# Fitting a nanobody to the helical face of an acyl carrier protein

How does a binder cover a greasy patch that is bordered by negative charge? Burying nonpolar side chains is favorable, but stripping water from a carboxylate is costly unless it gains a polar partner. Our target, an acyl carrier protein from Chloroflexota, poses both problems at one site. Every structure and binding effect discussed here is computed rather than measured.

Target sequence: MSVSPSVEETVKKIVMRIVRKKEDEYSPNATFEDMKADSLDIVQILVAVEDTYDIEIPDEDLEDVTDMESFVTVIERIIAEKE

Starting nanobody: QVQLVESGGGLVQAGGSLRLSCAVSGRIPGYSETGWFRQAPGKEREFVATIGSAVRFTLYADSVKGRFTISRDTAKNMVFLQMNSLKIEDTALYYCAVIVYRRLPGGSVSASPAYWGQGTQVTVSS

Folding the sequences together gives this model.
């Protein structure tokens, strides 16, 4: 069985790289504010995720995003809908 | 063509409240933020607050945190700044602005204010 990174693992790497924190500081319950992400960080994360999965993340799909877990869930859904 | 129209400025006593509105018309491609900047006489324009288009992320200048609240009505393409506990130091010309994010070669993103309103005057008296 091929071991591909999960969406969560991929998102974690992108987020923690852009906010300049160690991966062990990641929590599914963390908000972008908890991780001290500024607006530029958040947009860079969105762009990096879109480029990684070749998707577009509509603004309305992000309205319910409050933490990393909900962010990952939105991305998983969009990826699944593409297939 | 993007246009920003501010309203709600005026004269208010210290300790009072005022609500600014920004009507945004036209299409803004990609990710953006809409926010408020202010400029007092003799000072440089300074950041007040922004709200994101993609994630409802709000950011406030330290000098207004806890007193001002930015919000958005997406259906009406309106952004609001509720200003409470106003101080004489809040007297300024308040501008609505749209900050646009642009993808750069190599995958990074840059941000710059791309559109500005004409401003609305807020005057706080003792």
């Amino acid at each position: 069985m091929s071991v591909s990174p999960s969406v969560e693992e991929t998102v974690k790497k992108i987020v923690m790289r852009i906010v300049r924190k160690k991966e062990d500081e990641y929590s599914p319950n963390a908000t972008f504010e908890d991780m001290k992400a500024d607006s530029l960080d958040i947009v860079q994360i969105l762009v990096a995720v879109e480029d990684t999965y070749d998707i577009e993340i509509p603004d309305e799909d992000l309205e319910d995003v409050t933490d990393m877990e909900s962010f990952v869930t939105v991305i998983e859904r969009i990826i699944a809908e593409k297939e | 063509q993007v246009q920003l129209v501010e309203s709600g400025g005026g004269l208010v006593q210290a300790g009072g409240s005022l609500r600014l509105s920004c009507a945004v018309s036209g299409r803004i491609p990609g990710y953006s933020e809409t926010g408020w900047f202010r400029q007092a006489p003799g000072k440089e324009r300074e950041f007040v607050a922004t709200i994101g288009s993609a994630v409802r992320f709000t950011l406030y200048a330290d000098s207004v945190k806890g007193r001002f609240t930015i919000s958005r009505d997406t259906a009406k393409n309106m952004v609001f700044l509720q200003m409470n506990s106003l101080k004489i130091e809040d007297t300024a010309l308040y501008y609505c602005a749209v900050i646009v994010y642009r993808r750069l070669p190599g995958g990074s993103v840059s941000a710059s204010p791309a559109y500005w309103g004409q401003g609305t005057q807020v005057t706080v008296s003792s």

Numbering runs sequentially along each chain, not by an antibody scheme.

Target L40, I42, V43, L46, V47 and L62 supply nonpolar surface, with acids such as D38, E50 and D51 nearby. The binder meets them with all three of its binding loops: Y31 and E33 in CDR1, V55 and F57 in CDR2, and Y101, R103 and V109 in CDR3. Each trial mutates the baseline, meaning the best design so far, and is compared with it.

## Trial 1: L59->R

Binder L59, in CDR2, has no steady contact with the target. Introducing L59->R raises the predicted affinity, and the variant becomes the baseline. The arginine only grazes target S39, while binder A54 gains packing on target L62 and binder Y101 gains a hydrogen bond to S39. A polar side chain may suit this edge better, though the benefit could be indirect.

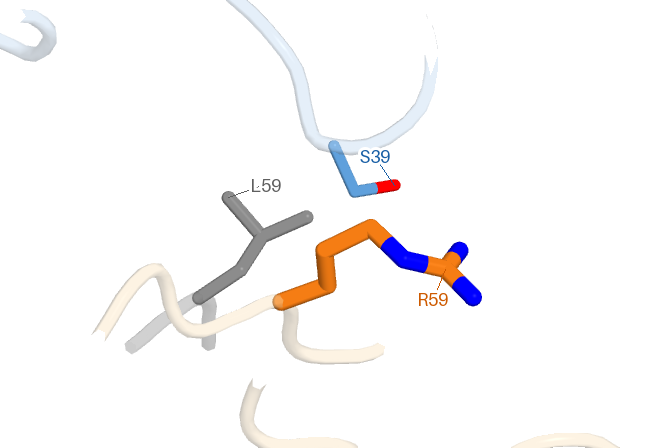
L59->R beside target S39, with the old side chain in gray, the new one in orange and target residues in blue. Each close-up shows one of several predicted models, with close polar atoms joined by dashes; some don't hold up in repeat predictions, and the text doesn't count them.

## Trial 2: S53->T

Binder S53, in CDR2, brushes target D59. The predicted verdict on S53->T is neutral, so the baseline stays. Threonine makes the same light contact, and its extra methyl group seems to add little. Elsewhere, binder F57 gains packing on target D38, and binder T74 loses a hydrogen bond to target E63.

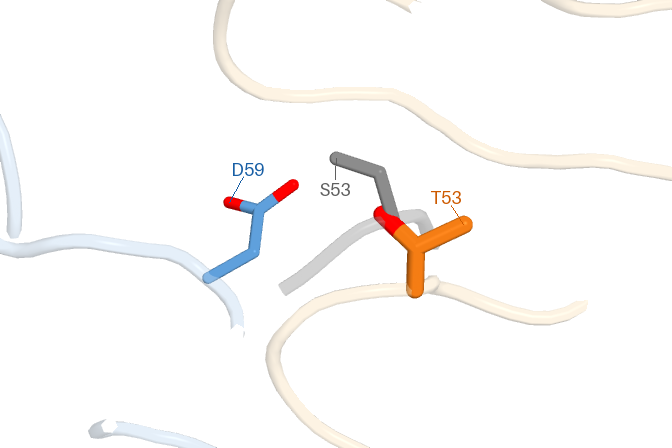
S53->T beside target D59.

## Trial 3: Y31->I

Binder Y31 lies against target V43, L46, V47 and E50, and hydrogen-bonds to E50. For Y31->I, the model expects binding to hold, and the baseline is unchanged. The pose shifts, putting isoleucine on target S39, I42 and V43 and rearranging the CDR2 contacts. New nonpolar packing may compensate for what the tyrosine provided.

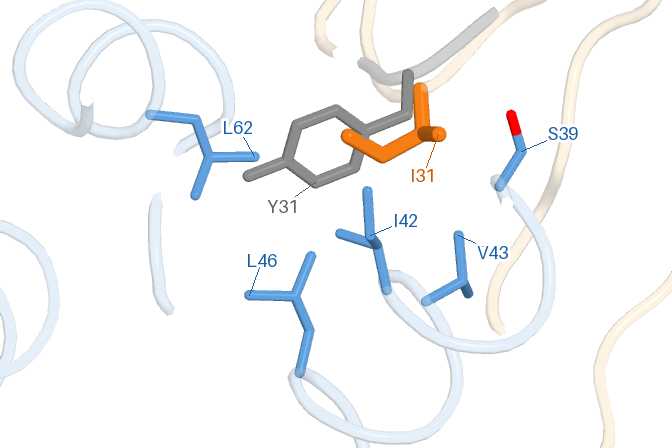
Y31->I with target S39, I42, V43, L46 and L62, the old binder laid onto the new pose.

## Trial 4: Y101->L

Binder Y101 covers target L40 and V43 and hydrogen-bonds to S39. Introducing Y101->L sharply lowers the predicted affinity, so tyrosine stays. The variant cannot be placed reliably on the target. Leucine is nonpolar but lacks the flat ring and hydroxyl, which suggests that hydrophobicity alone is not enough here.

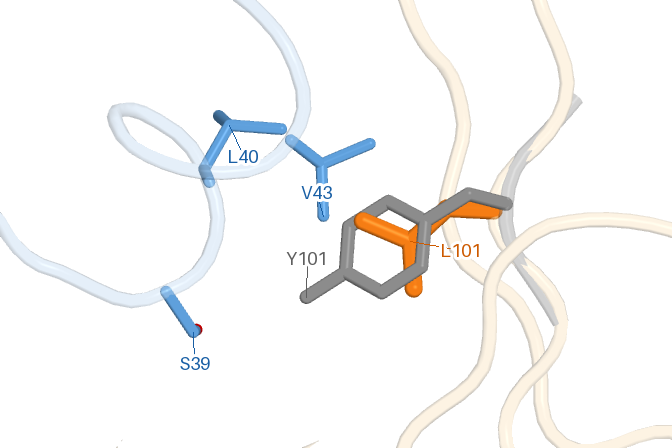
Y101->L laid onto the earlier design's pose, with target S39, L40 and V43.

## Trial 5: Y31->P + F57->L

Binder Y31 spans the target helix from V43 to E50, while binder F57 rests on target S39 and I42. The computed verdict on Y31->P + F57->L is a large loss, and neither is kept. No dependable pose emerges. Two aromatic rings disappear and proline constrains the backbone, but these possible causes cannot be separated.

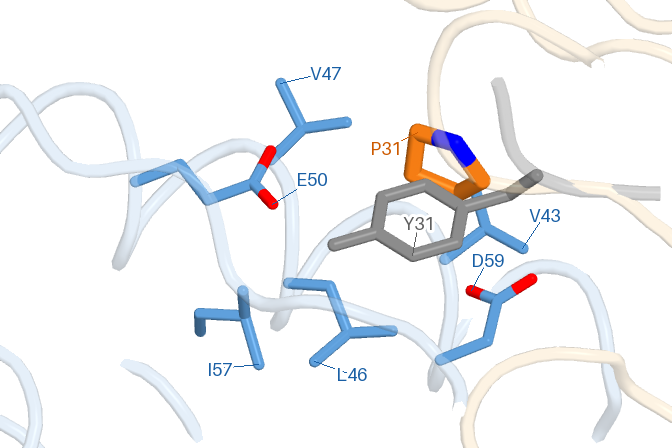
Y31->P with target V43, L46, V47, E50, I57 and D59.

## Trial 6: Y31->P + R56->K

Binder Y31 packs along the helix and bonds to target E50, while binder R56, in CDR2, just reaches target E63. For Y31->P + R56->K, the model expects binding to fall steeply, and the pair is dropped. The binding geometry is again uncertain. Proline is common to both losses and may distort CDR1, but it has not been tested alone.

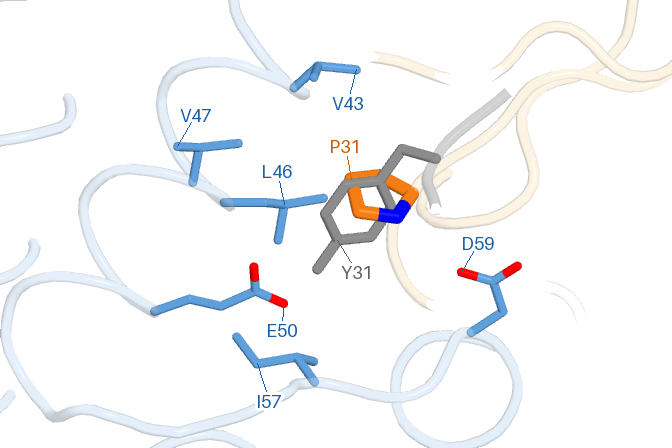
Y31->P near target V43, L46, V47, E50, I57 and D59.

## Trial 7: Y101->R

Binder Y101 sets its ring on target L40 and V43, with a hydrogen bond to S39. Introducing Y101->R greatly lowers the modelled affinity, so the baseline stands. There is no trustworthy pose to inspect. Since both leucine and arginine fare badly, the likely requirement is an aromatic shape against this nonpolar surface.

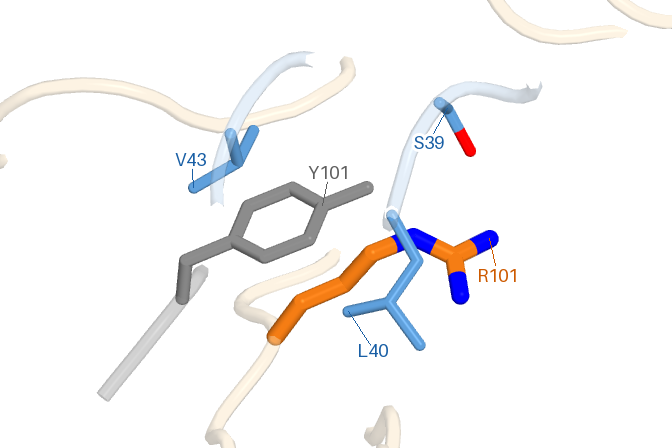
Y101->R laid onto the earlier design's pose, with target S39, L40 and V43.

## Trial 8: S53->I

Binder S53 makes only glancing contact with target D59. The prediction for S53->I is neutral, and serine stays. Isoleucine packs against D59, binder Y31 bonds to the backbone of target I57, and binder F57 adds target A37 and D38. Binder Y101 loses its bond to target S39, so the changes may offset one another.

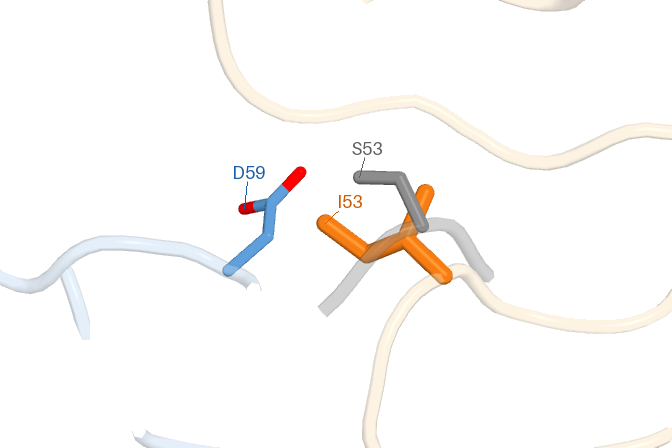
S53->I beside target D59.

## Trial 9: F57->S

Binder F57 leans on target S39 and I42. For F57->S, the model expects binding to fall, so phenylalanine is retained. The variant has no well-defined placement. A small polar serine probably cannot cover I42 as the ring does.

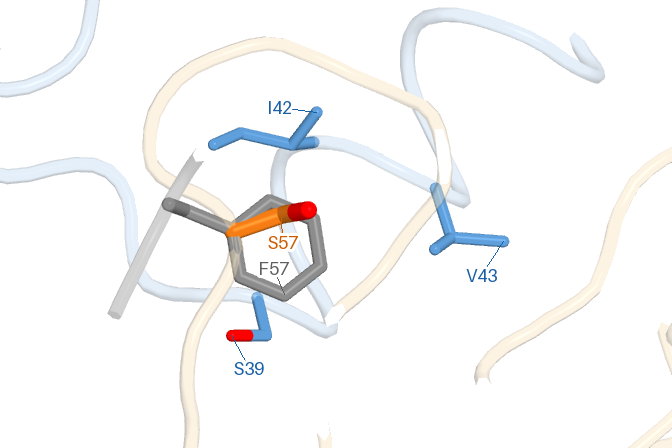
F57->S with target S39, I42 and V43.

## Trial 10: G52->L

Binder G52, in CDR2, has no side chain and no lasting target contact. Introducing G52->L greatly raises the predicted affinity, and it joins L59->R in the baseline. Leucine packs against target I42, plausibly filling a gap over nonpolar surface. Binder F57 gains contact with target D38. Binder Y101 loses its hydrogen bond to target S39, which suggests that this bond is dispensable.

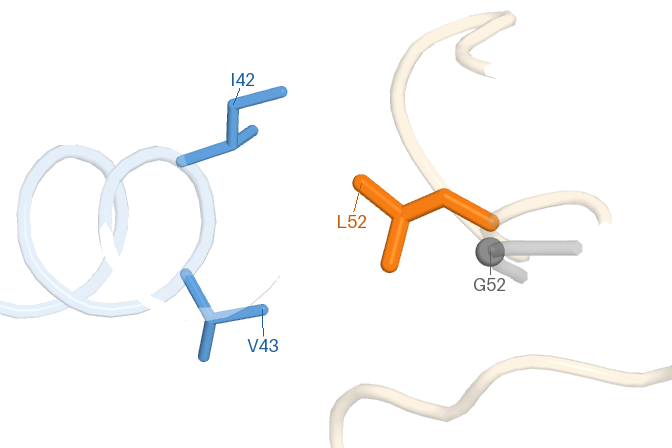
G52->L with target I42 and V43.

## Trial 11: S108->Y + A111->G

In the binder's CDR3, S108 skims target Q44 and A111 makes no steady contact. The computed verdict on S108->Y + A111->G is a gain, and both enter the baseline. Tyrosine still only skims Q44, and glycine has no partner. However, binder Y31 gains a hydrogen bond to the backbone of target I57, and binder V109 gains packing on target V47. The loops may settle better, but neither mutation can be credited alone.

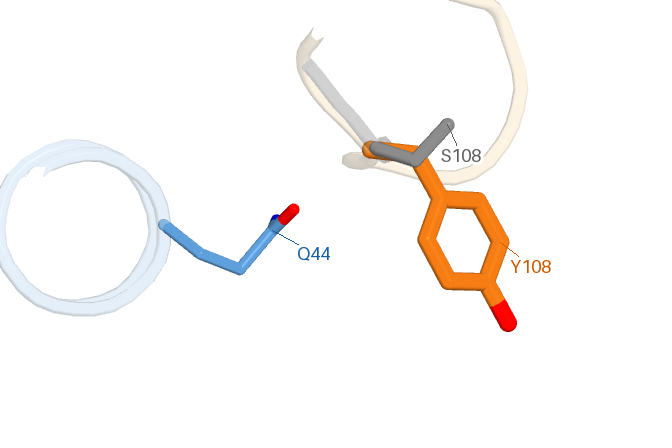
S108->Y beside target Q44.

## Trial 12: Y31->W

Binder Y31 now hydrogen-bonds to target E50 and the I57 backbone, besides packing along the helix. For Y31->W, the model expects binding to fall, so tyrosine stays. Tryptophan contacts target V43, L46, I57, D59 and L62 but makes neither bond. Because isoleucine is tolerated in trial 3 without hydrogen bonds, the larger ring's fit may matter as well as the missing hydroxyl.

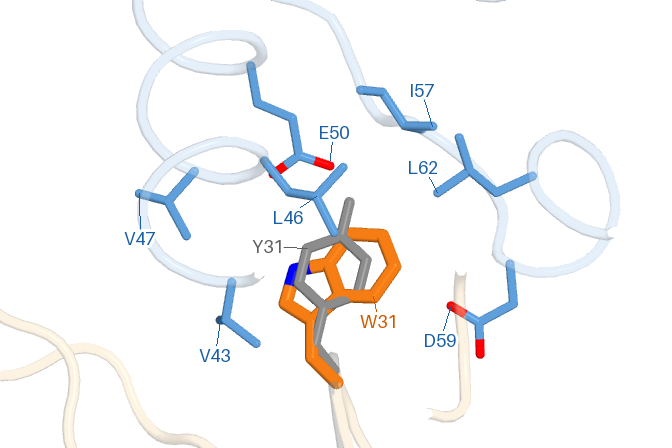
Y31->W with target V43, L46, V47, E50, I57, D59 and L62.

## Trial 13: S53->V + A54->W

In the binder's CDR2, S53 lightly touches target D59 and A54 sits against target L62. Introducing S53->V + A54->W sharply lowers the predicted affinity, and both are discarded. Valine has no steady contact, while tryptophan packs on D59 and L62. Three polar links vanish: binder Y31 to the target I57 backbone, binder R56 to target E63, and binder R59 to target S39. Added bulk may unseat the loops, though neither mutation is isolated.

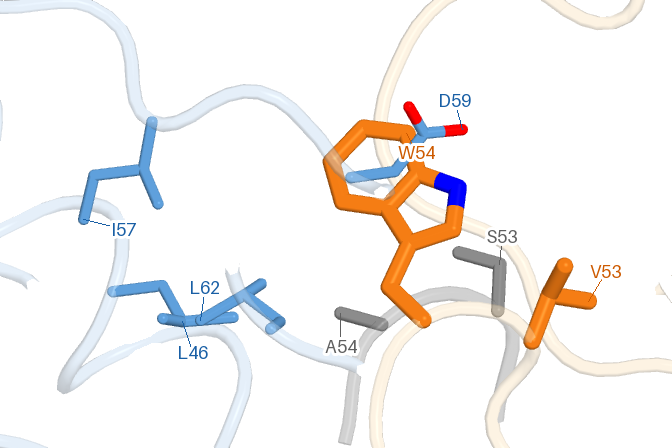
S53->V + A54->W with target L46, I57, D59 and L62.

## Trial 14: V55->F

Binder V55 nestles against target F32, L62 and V65. The predicted verdict on V55->F is neutral, so valine remains. Phenylalanine keeps those partners and adds target I42, L46 and F71, while binder Y31 loses contact with target V47. The pocket seems to have room for a ring, but the extra contacts bring no clear reward.

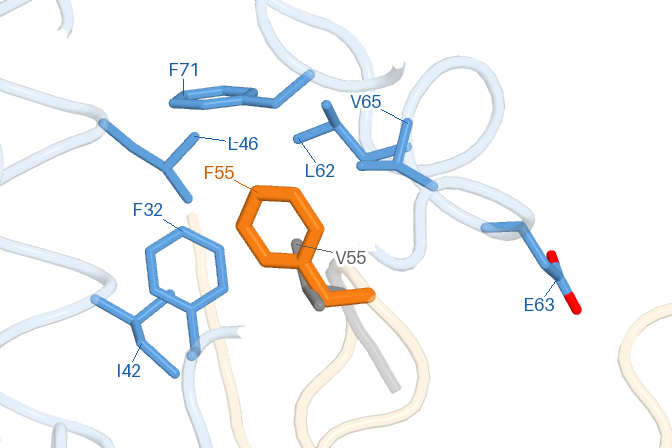
V55->F with target F32, I42, L46, L62, E63, V65 and F71.

## Trial 15: S32->Y

Binder S32, in CDR1, has no regular partner on the target. For S32->Y, the model expects binding to hold, and the baseline stays. Tyrosine finds no partner either, probably because this position lies outside the interface. Neighboring Y31 loses its bond to the target I57 backbone at no evident cost.

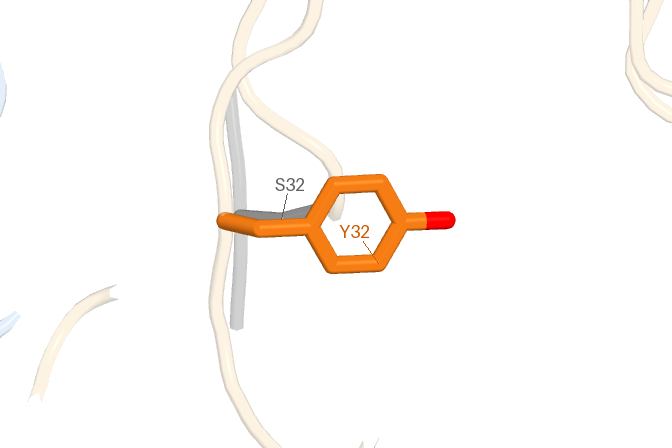
S32->Y, with no target residue close enough to be drawn.

## Trial 16: R56->G

In the current baseline, binder R56 forms a salt bridge with target E63. Introducing R56->G keeps the predicted affinity about level, and the mutation is not adopted. Glycine loses the bridge and binder A54 leaves target L62, while binder L52 gains target V43. The bridge may be worth little because water competes for both charges.

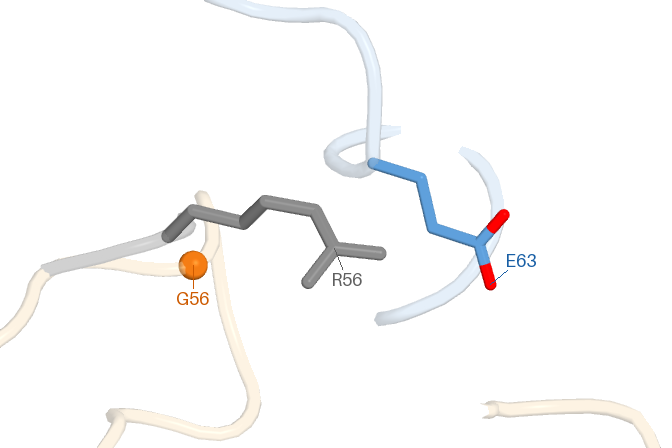
R56->G beside target E63.

## Trial 17: S110->E

Binder S110, in CDR3, does not consistently touch the target. The computed verdict on S110->E is neutral, leaving the baseline in place. Glutamate merely grazes target L40, and its charge probably stays in water.

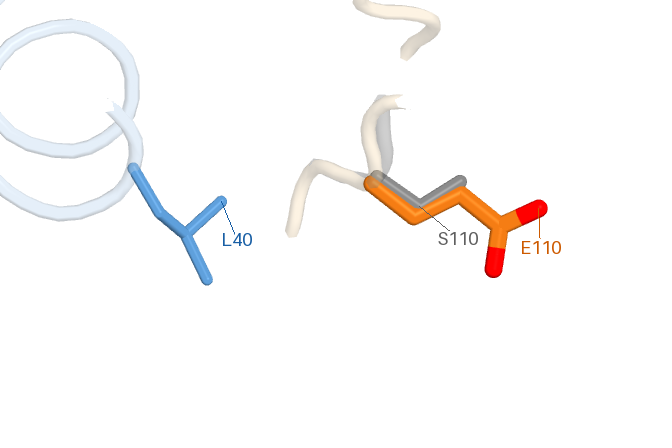
S110->E beside target L40.

## Trial 18: S32->Y + V55->F

Binder S32 lacks a steady contact, while binder V55 meets target F32, L62 and V65. For S32->Y + V55->F, the model expects binding to hold, and neither is carried forward. Tyrosine stays clear of the target, phenylalanine again adds target I42, L46 and F71, and binder A54 loses target L62. These individually neutral mutations show no sign of helping each other.

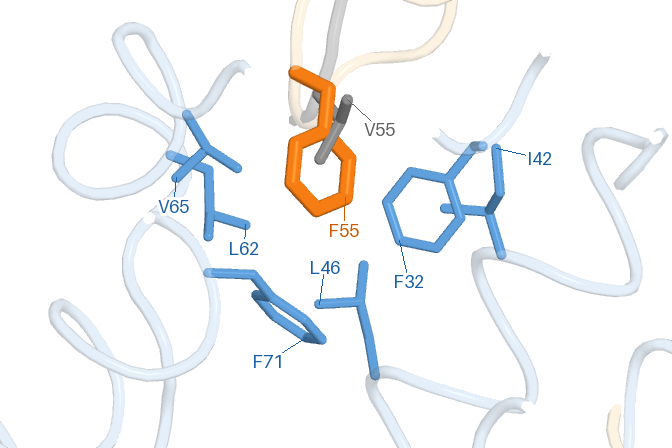
V55->F with target F32, I42, L46, L62, V65 and F71.

## Trial 19: Y108->R

Binder Y108 has a marginal contact with target Q44. Introducing Y108->R leaves the predicted affinity about the same, so tyrosine stays. Arginine touches Q44 just as lightly, which suggests that the gain in trial 11 does not require an aromatic ring here.

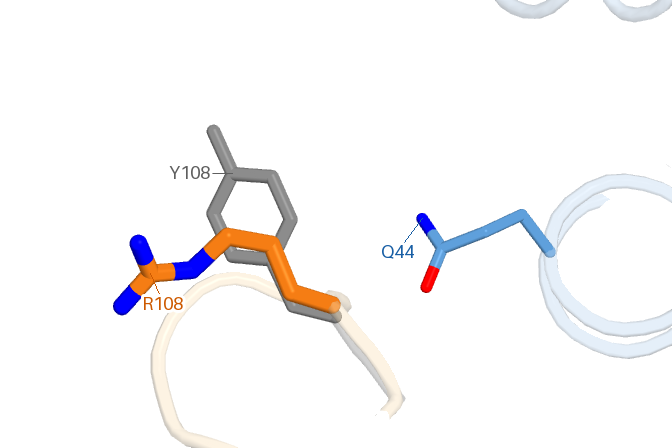
Y108->R beside target Q44.

## What this target wants from a binder

The best design is the baseline from trial 11, carrying G52->L + L59->R + S108->Y + A111->G. It is predicted to bind far better than the starting nanobody, with a confidently modelled interface.

Final sequence: QVQLVESGGGLVQAGGSLRLSCAVSGRIPGYSETGWFRQAPGKEREFVATILSAVRFTRYADSVKGRFTISRDTAKNMVFLQMNSLKIEDTALYYCAVIVYRRLPGGYVSGSPAYWGQGTQVTVSS

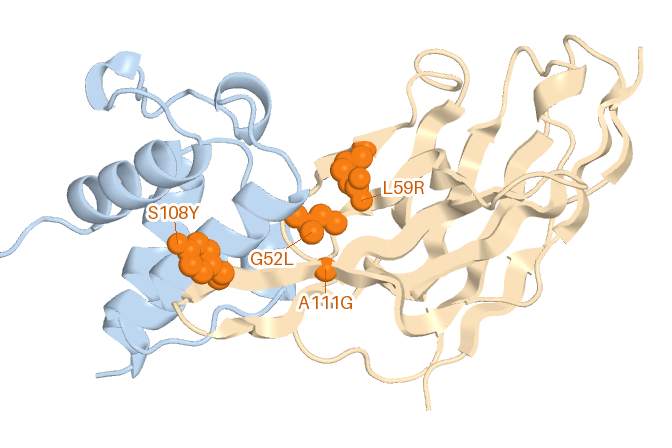
The final complex, with the target in pale blue, the binder in pale orange and side chains that differ from the start as orange spheres.

The predictions favor well-fitted nonpolar cover for the target helix. Leucine at binder position 52, against target I42, gives the clearest gain. Aromatic rings are favored at binder 101, over target L40 and V43, and at binder 57, beside target I42. Tyrosine at binder 31 combines packing with hydrogen bonds to target E50 and the I57 backbone, although isoleucine is tolerated in a shifted pose. At binder 55, either valine or phenylalanine serves against target F32, L62 and V65.

Polar groups line the border in the final model. Binder E33 and R59 hydrogen-bond to target S39, binder R103 pairs with target D51, and the backbone at binder G107 and V109 bonds to target Q44. Most of these links are not tested directly, and the salt bridge from binder R56 appears optional. Binder positions 32, 53, 108 and 110 tolerate the single mutations tried.

The predictions argue against leucine or arginine at binder 101, serine at 57 and tryptophan at 31. They also disfavor the combinations containing proline at 31 or tryptophan at 54. Overall, they favor keeping the existing aromatic contacts and filling open space over the helix, while extra bulk elsewhere brings no dependable gain.